Q: The target is a GyrI-like domain-containing protein from Archaea.

Target: MGSAVESVTCCEEMHKAFDAKANGDVQVGELPAITRVTGRVAWYVYQGPYQDISSEGWDVFWRKFATANLKMEGAPGDVYVCGPGCHKEDRQEKMLTILWAPVV

Starting antibody Fv, with VH and VL each numbered sequentially: VH: EVQLVESGGGLVQPGGSLRLSCAASGFTISSFAIHWVRQAPGKGLEWVAAIKVSRGTTYYADSVKGRFTISADTSKNTAYLQMNSLRAEDTAVYYCSRPYYGPFLAVWGQGTLVTVSS VL: DIQMTQSPSSLSASVGDRVTITCRASQDTYGLVAWYQQKPGKAPKLLIYSFNNLQSGVPSRFSGSRSGTDFTLTISSLQPEDFATYYCQQNFDYPYTFGQGTKVEIK

Co-folded model of the target and the binder:
């Protein structure tokens, strides 16, 4: 009974919840309670390596946020919902991060 | 504390070369883009180059393309700007900078002066 | 390349004045414009990102707005520490060009 097996299990529910939206459009509304982010947010599901979140993931978020003509009402953030410990093979391309910003 | 410290500036003759360093602390450069921005004495800011360190993708202003090379050494947590075929108009304070959320340059070093003069 | 045309190049103002600085982008930036403050001998400091979002620690007298490709930085009541040079930058497409700068001086 090792942490690697438990890590793989923790990602299955996250992939089930978020895969359909991965690398898609910015959503507006409330995030699922499991994220512990409350209130109305613009949010985007980034699937890919953590190293690329800042330079690639956030670039996409901001382009989509801007074209949707949204107004931020607070500091943005990220939620790591499926990380490196959750895959047996360290499959960085399958990692999931939610990028979000509070909106008016 | 997140910091960037530039070094390697100095006096160099036209046609010469110089390598600037941008040493990062408090974060790992492999997860970020690093930018170089310069400012000639009494003039405005000019964006020079950037590297997306993870994939090694580079971008250059037309004024330096072919003469300057941006690079990174993740083992030293340091980015570099190799400047070749230097001209008088390259005289400037050179800053390195890093974004945080997206492309906006949130963290800046204090700059290093490059003087290109006979 | 996207050109950022900033105006005015300089202005004189008194403490308490309302100050307005503008930038025009030559192409749509989708609001990806930042504003920086620079004091003599110092590195630039990020004030506003994505045209209207204040960076942490920036006083609320600073605000930004957008109308299409026109961007405005406003200081609602100028303070002694606000005498500096201000730059806009577009962050949509490489090269990430700056405006020419606006020097705000004491009258």
């Amino acid at each position: 009974m090792g942490s690697a097996v438990e890590s793989v299990t923790c990602c299955e529910e996250m992939h089930k919840a978020f895969d359909a939206k991965a690398n898609g459009d910015v959503q507006v509304g409330e995030l699922p309670a499991i994220t512990r982010v409350t209130g109305r947010v613009a949010w985007y599901v980034y699937q890919g390596p953590y190293q690329d979140i800042s330079s690639e993931g956030w670039d996409v978020f901001w382009r989509k946020f801007a074209t949707a003509n949204l107004k931020m009402e607070g500091a943005p953030g990220d939620v790591y919902v499926c990380g490196p410990g959750c895959h047996k093979e360290d499959r960085q391309e399958k990692m999931l991060t939610i990028l979000w910003a509070p909106v008016v | 504390e997140v910091q960037l410290v530039e070094s390697g500036g100095g006096l160099v003759q036209p046609g010469g070369s110089l390598r600037l360093s941008c040493a990062a602390s408090g974060f790992t450069i492999s997860s970020f883009a690093i930018h170089w921005v310069r400012q000639a004495p009494g003039k405005g800011l000019e964006w020079v180059a950037a590297i997306k360190v993870s994939r090694g993708t580079t971008y250059y202003a037309d004024s330096v393309k072919g003469r300057f090379t941006i690079s990174a050494d993740t083992s030293k947590n340091t980015a570099y700007l190799q400047m070749n075929s230097l001209r008088a108009e390259d005289t400037a304070v050179y800053y390195c900078s890093r974004p945080y959320y997206g492309p906006f340059l949130a963290v800046w070093g204090q700059g290093t002066l490059v003087t290109v003069s006979s | 390349d996207i050109q950022m045309t900033q105006s005015p190049s300089s202005l004189s103002a008194s403490v308490g004045d309302r100050v307005t600085i503008t930038c025009r982008a030559s192409q749509d930036t989708y609001g990806l414009v930042a504003w920086y403050q620079q004091k003599p001998g110092k590195a630039p400091k990020l004030l506003i990102y994505s045209f209207n979002n204040l960076q942490s620690g920036v006083p609320s007298r600073f605000s930004g707005s957008r109308s299409g490709t026109d961007f405005t930085l406003t200081i609602s009541s100028l303070q002694p520490e606000d005498f500096a040079t201000y730059y806009c930058q577009q962050n949509f497409d490489y090269p990430y060009t700056f405006g020419q700068g606006t020097k705000v001086e004491i009258k």

A: All structures and binding effects here are a model's predictions, not measurements.

Q: Does VH S30M help or hurt?

A: Neither, by prediction. Methionine rests against target Q51, which serine only grazes, and VL D93 gains a salt bridge to target R63, but the starting design remains the current lead.

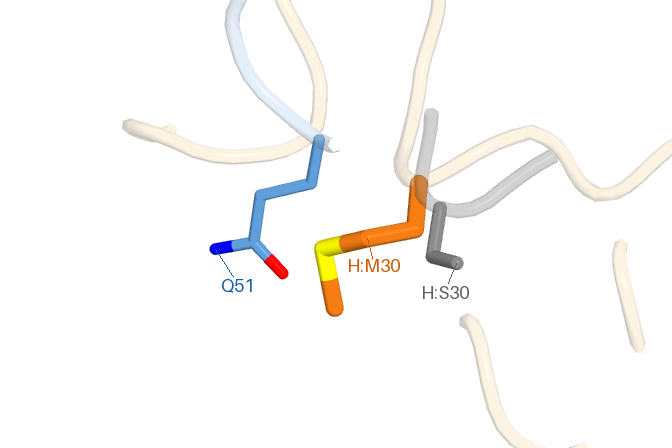
VH S30M beside target Q51, with the old side chain gray, the new one orange and target residues blue. Throughout, dashed lines are the polar contacts of just the one model drawn; only those that persist from model to model count as bonds in the text.

Q: What is the expected affinity change for VH S54F?

A: An increase, making this the current lead. Serine's hydrogen bonds to target Q51 and D52 give way to a ring lying against P49, Q51 and D52. The broader packing probably outweighs the lost bonds.

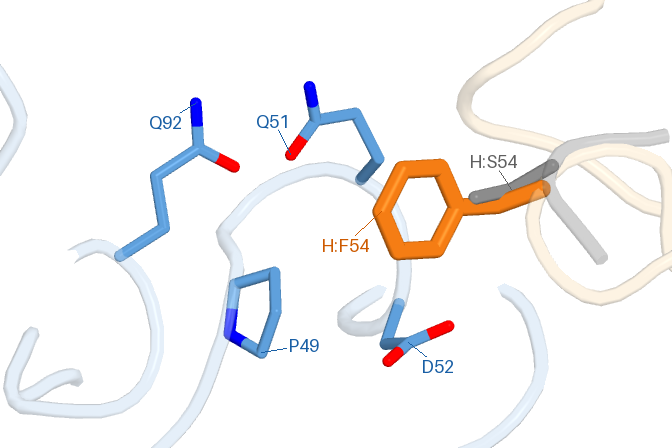
VH S54F with target P49, Q51 and D52.

Q: Does VH F54S/Y101H/F104P with VL F92E favour binding?

A: It is predicted to disfavour binding strongly, with no reliable placement. Four aromatics go: VH F54 from target P49, VH Y101 from target W58 and P76, VH F104 from target W62, and VL F92 from target R63. Their combined packing is probably missed.

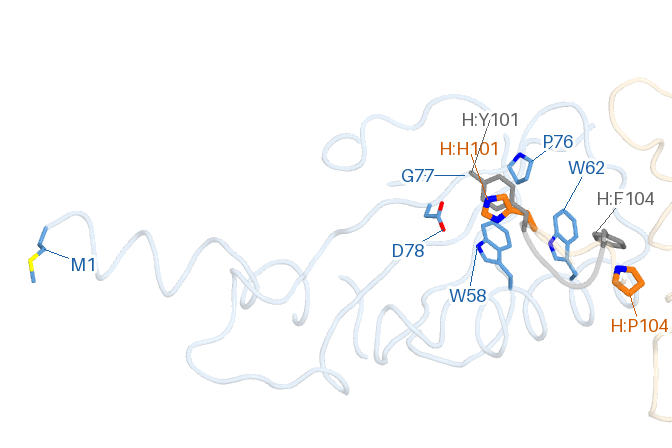
VH Y101H/F104P with target W58, W62 and P76.

Q: Does VH R55H with VL Y49F/S50Y/N53I bring stronger binding?

A: No, modelled binding roughly matches the current lead, which stays. VL Y50 reaches beyond target W62 to F65 and M72, while VH H55 trades a salt bridge to target D52 for a hydrogen bond. Gains and losses may cancel.

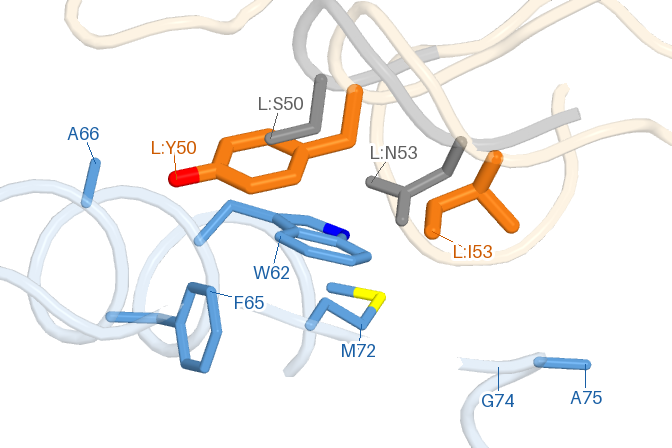
VL S50Y/N53I with target W62, F65 and M72.

Q: How does VH K52R/Y101W fare against the current lead?

A: Worse, in the prediction. Arginine keeps the salt bridges to target E56 and D59, and tryptophan still meets W58 and P76. Packing is lost at target E56 and G77 but gained at W62, leaving no clear explanation.

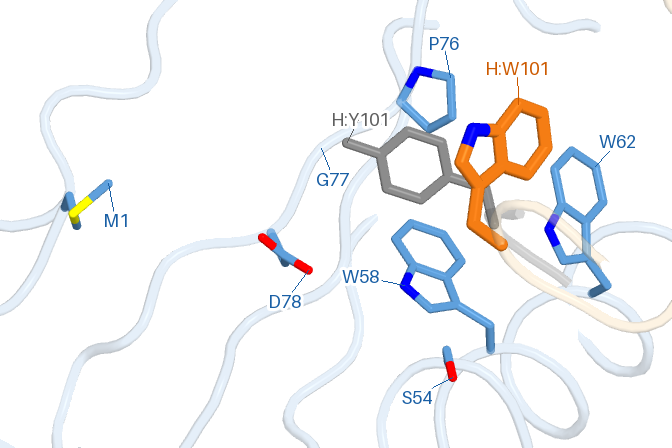
VH Y101W with target W58, W62 and P76.

Q: Would VH P103K/F104M with VL N52E/F92D compromise the hold?

A: Yes, severely, by prediction, and no dependable complex emerges. Removing the rings that sit against target W62 and R63 may contribute, but the four mutations cannot be separated.

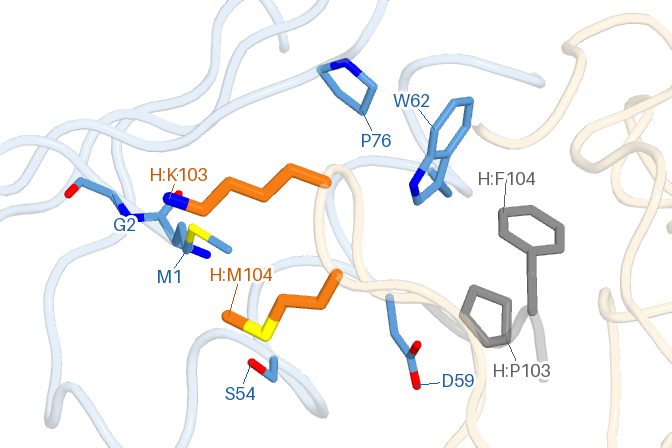
VH P103K/F104M laid onto the earlier design's pose, near target D59 and W62.

Q: Does VH S31N with VL Y30E help or hurt?

A: Neither, as modelled, so it is not kept. VH position 31 stays peripheral. VL E30 replaces packing against target T67 with a hydrogen bond, while VL D93 loses its salt bridge to target R63.

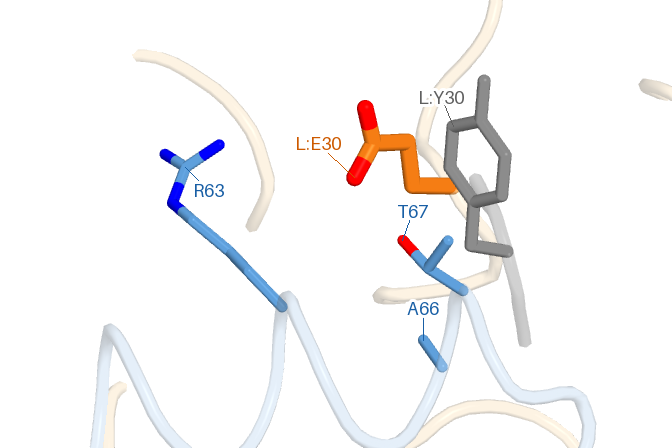
VL Y30E with target R63, A66 and T67.

Q: What affinity change is expected for VH F54S/Y101H with VL Y30E/F92D?

A: A large decrease, with the binding geometry left uncertain. Smaller or charged residues replace the rings touching target P49, W58, T67 and R63, plausibly removing too much packing at once.

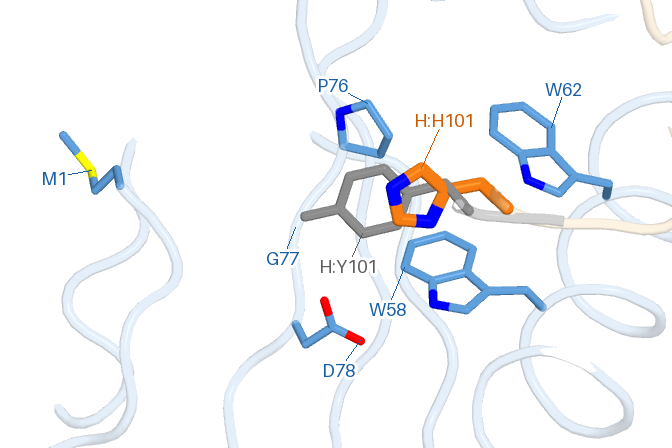
VH Y101H with target W58, W62 and P76.

Q: Comment on whether VH F54S/Y100W/P103Y with VL T29D favours binding.

A: It heavily disfavours predicted binding, and the new contacts cannot be read. VH Y100 and VL T29 have no consistent contacts to lose, and VH P103 only skims the target. Losing the useful VH F54 ring probably contributes, as might added bulk in CDR-H3.

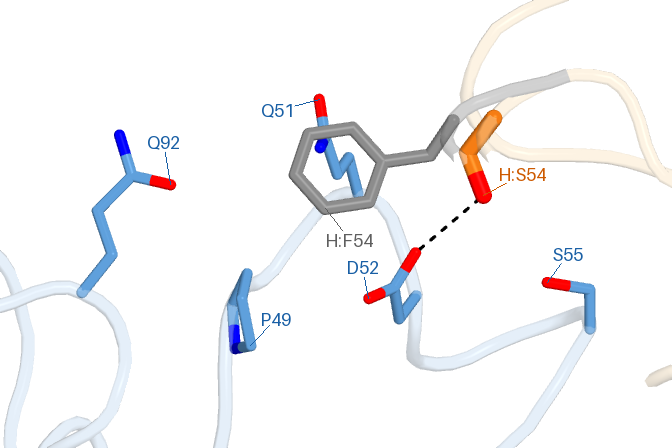
VH F54S with target P49, Q51 and D52.

Q: Does VH Y101W/P103K with VL S50A/N52Q strengthen binding?

A: Yes, stronger binding is predicted, and this becomes the current lead. VH K103 forms a salt bridge with target D59, which proline hardly reaches. VH W101 adds packing against target W62, and VL Q52 hydrogen-bonds to the backbone of target M72, though VL A50 loses touch with target W62. Both VH mutations also appear in poorer variants, so the credit belongs to the combination.

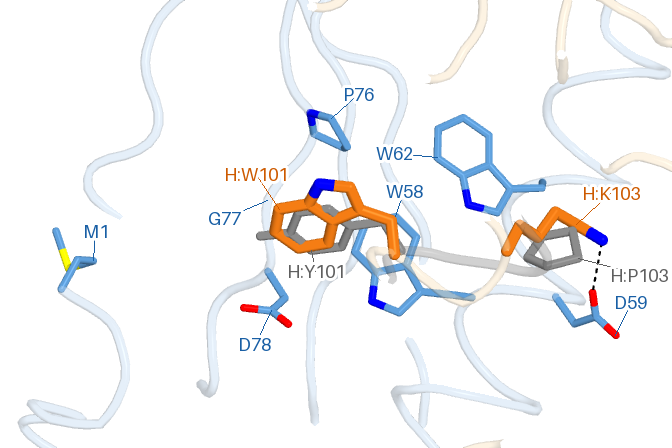
VH Y101W/P103K with target W58, D59, W62 and P76.

Q: How does VL N53T compare?

A: About equally, as computed, so asparagine stays. Threonine settles against target G74 in place of glancing contacts along that loop, apparently a minor exchange.

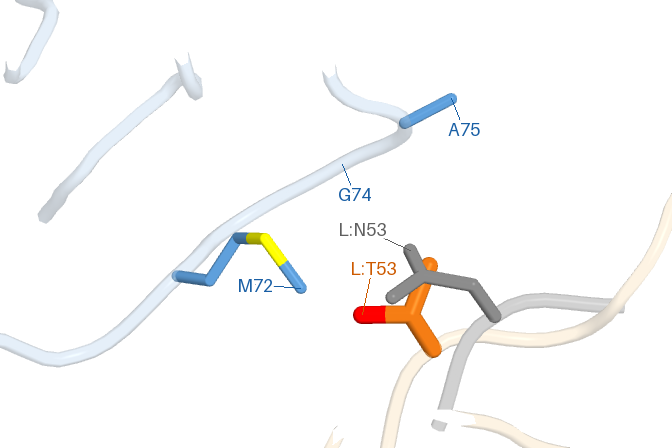
VL N53T with target M72, G74 and A75.

Q: Would VL L32I loosen the hold?

A: Unlikely; the predicted hold is about the same, and leucine is retained. Both hydrophobic isomers lean on target W62.

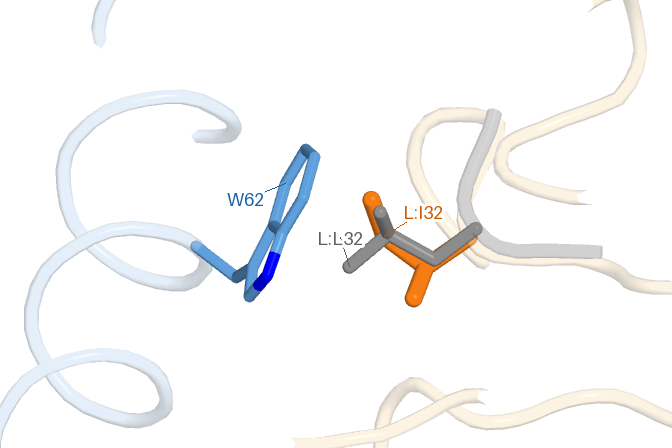
VL L32I beside target W62.

Q: Does VL L32R help or hurt?

A: It hurts predicted binding. Arginine still contacts target W62, but its charge may suit this aromatic surface less well than leucine or isoleucine does.

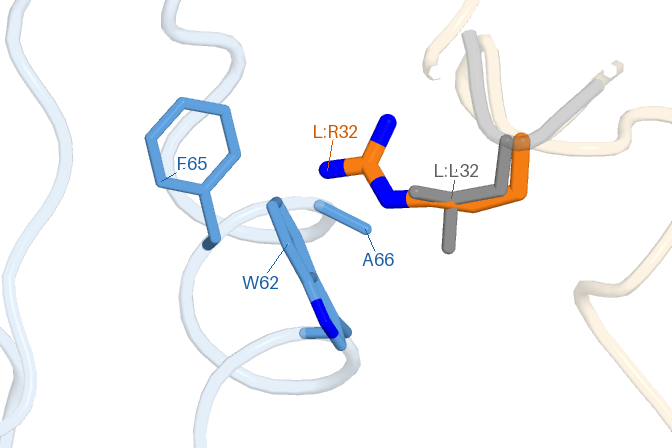
VL L32R with target W62, F65 and A66.

Q: What is the expected affinity change for VH W101H/K103P with VL Y30E/Q52N?

A: A decrease. The VH K103 salt bridge to target D59 and the VL Q52 bond to target M72 disappear. Histidine picks up target M1 and S3 but gives up packing against W62 and G77. Those new contacts, and glutamate's hydrogen bond to target T67, apparently fail to compensate.

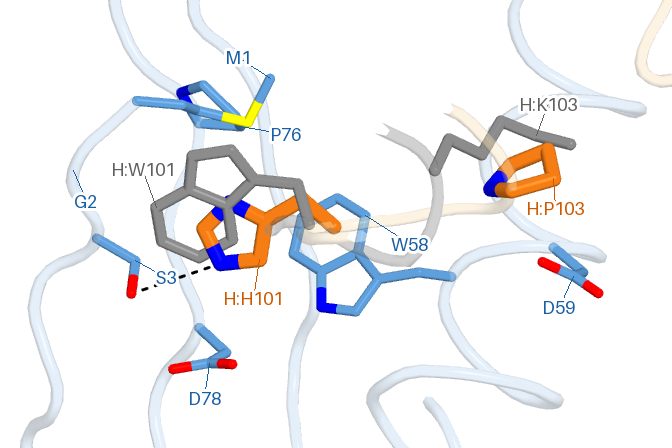
VH W101H/K103P with target M1, S3, W58 and D59.

Q: Does VH S30N/K52L/F54S/W101H favour or disfavour binding?

A: It disfavours modelled binding. Leucine cannot make lysine's salt bridges to target E56 and D59, serine loses target P49, and histidine covers less than tryptophan. VH R55 gains a bridge to target E56, but the combined losses probably dominate.

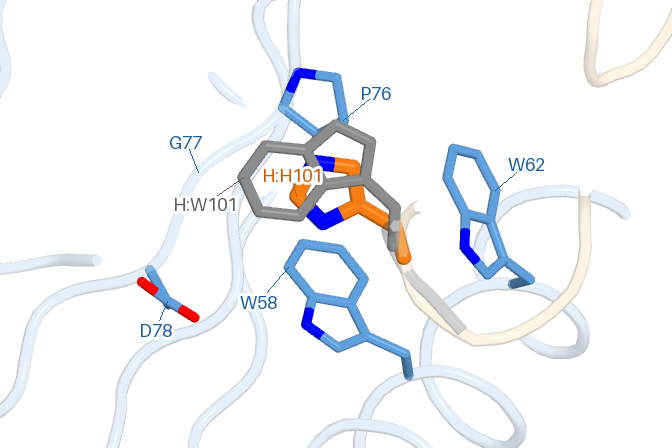
VH W101H with target W58, W62 and P76.

Q: Does VH W101Y with VL N53Q/F92E/Y96E bring stronger binding?

A: No, predicted binding weakens. That is despite a salt bridge from VL E92 to target R63, and hydrogen bonds from VH Y101 and VL Q53 to the target backbone at P76 and M72. The antibody shifts position, and the contacts do not explain the decline.

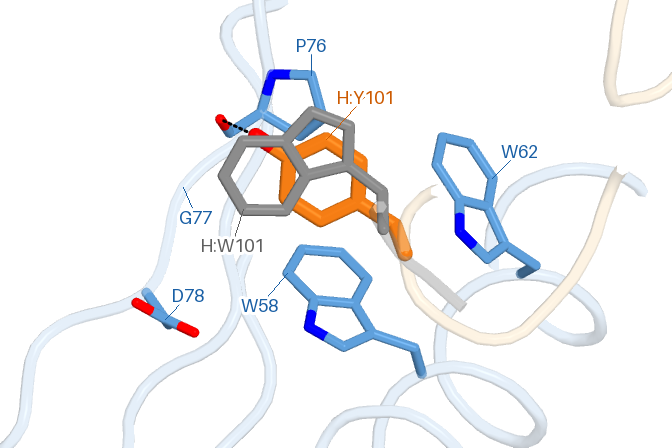
VH W101Y with target W58, W62 and P76.

Q: How does VH S30L with VL Y96T fare?

A: Better, by prediction, becoming the current lead. Leucine fits against target Q51 more fully than serine, while threonine drops a faint contact with target D59. VH W101 also reaches target D78, although VH K103 and F104 lose packing against target W62. Methionine at VH 30 meets target Q51 without benefit, so that contact alone may not explain the gain.

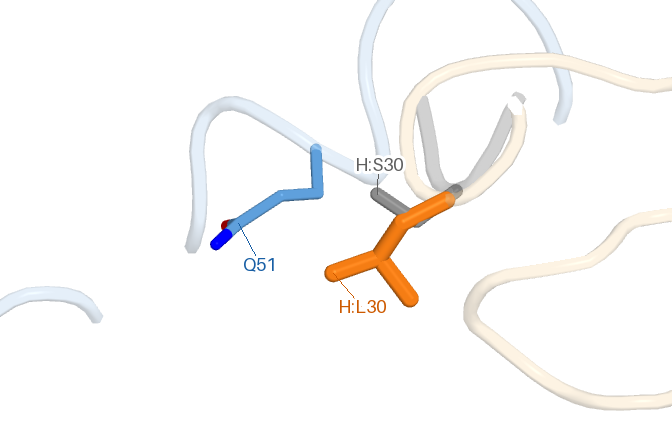
VH S30L beside target Q51.

Q: Would VH L30F/K52N/R55Q with VL D93T compromise the hold?

A: Yes, the predicted loss is large, with no trustworthy bound arrangement. Neutral residues replace three side chains that form salt bridges to target D52, E56, D59 and R63, suggesting that these pairings matter collectively.

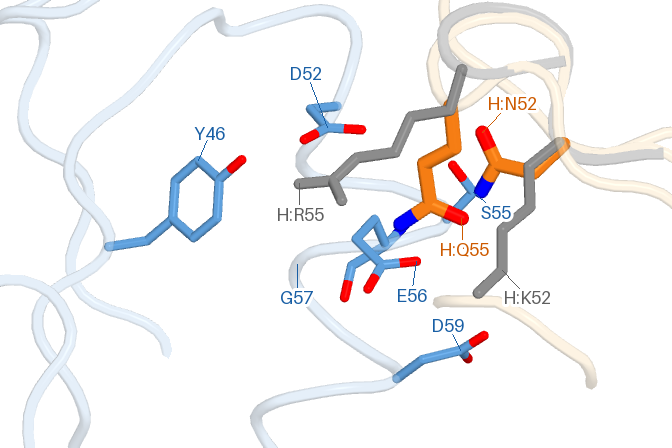
VH K52N/R55Q laid onto the earlier design's pose, near target D52, E56 and D59.

Q: Which design is best overall?

A: The one carrying VH S30L/S54F/Y101W/P103K and VL S50A/N52Q/Y96T. It is predicted to bind far better than the start, with moderate confidence in its interface.

Its sequence: VH: EVQLVESGGGLVQPGGSLRLSCAASGFTILSFAIHWVRQAPGKGLEWVAAIKVFRGTTYYADSVKGRFTISADTSKNTAYLQMNSLRAEDTAVYYCSRPYWGKFLAVWGQGTLVTVSS VL: DIQMTQSPSSLSASVGDRVTITCRASQDTYGLVAWYQQKPGKAPKLLIYAFQNLQSGVPSRFSGSRSGTDFTLTISSLQPEDFATYYCQQNFDYPTTFGQGTKVEIK

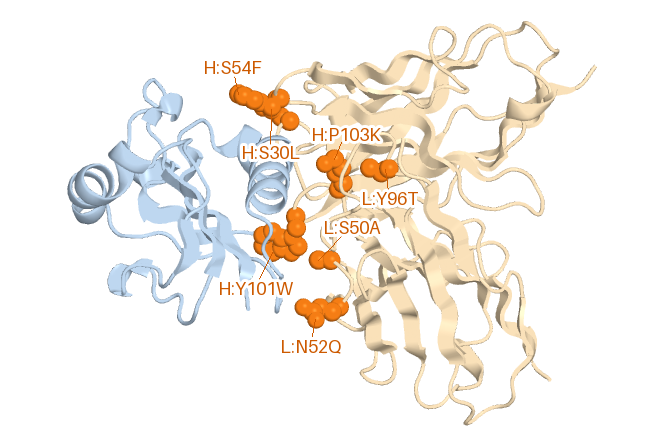
The final complex, with the target pale blue, the binder pale orange and side chains that differ from the start as orange spheres.

Q: What does this target want from a binder?

A: The predictions favour aromatic packing alongside complementary charges. Phenylalanine at VH 54, covering target P49, Q51 and D52, is the only improvement isolated to one mutation. A large aromatic at VH 101 suits target W58 and the loop around P76, while leucine or isoleucine at VL 32 suits target W62. Positive VH K52, R55 and K103 meet target D52, E56 and D59, and negative VL D93 meets target R63. Leucine at VH 30 and a backbone-bonding glutamine at VL 52 are favoured as parts of combinations.

They argue against arginine at VL 32, removing several aromatics together, or neutralising the salt-bridging residues. Every variant with histidine at VH 101 or an acid at VL 92 also fares worse, though always alongside other mutations.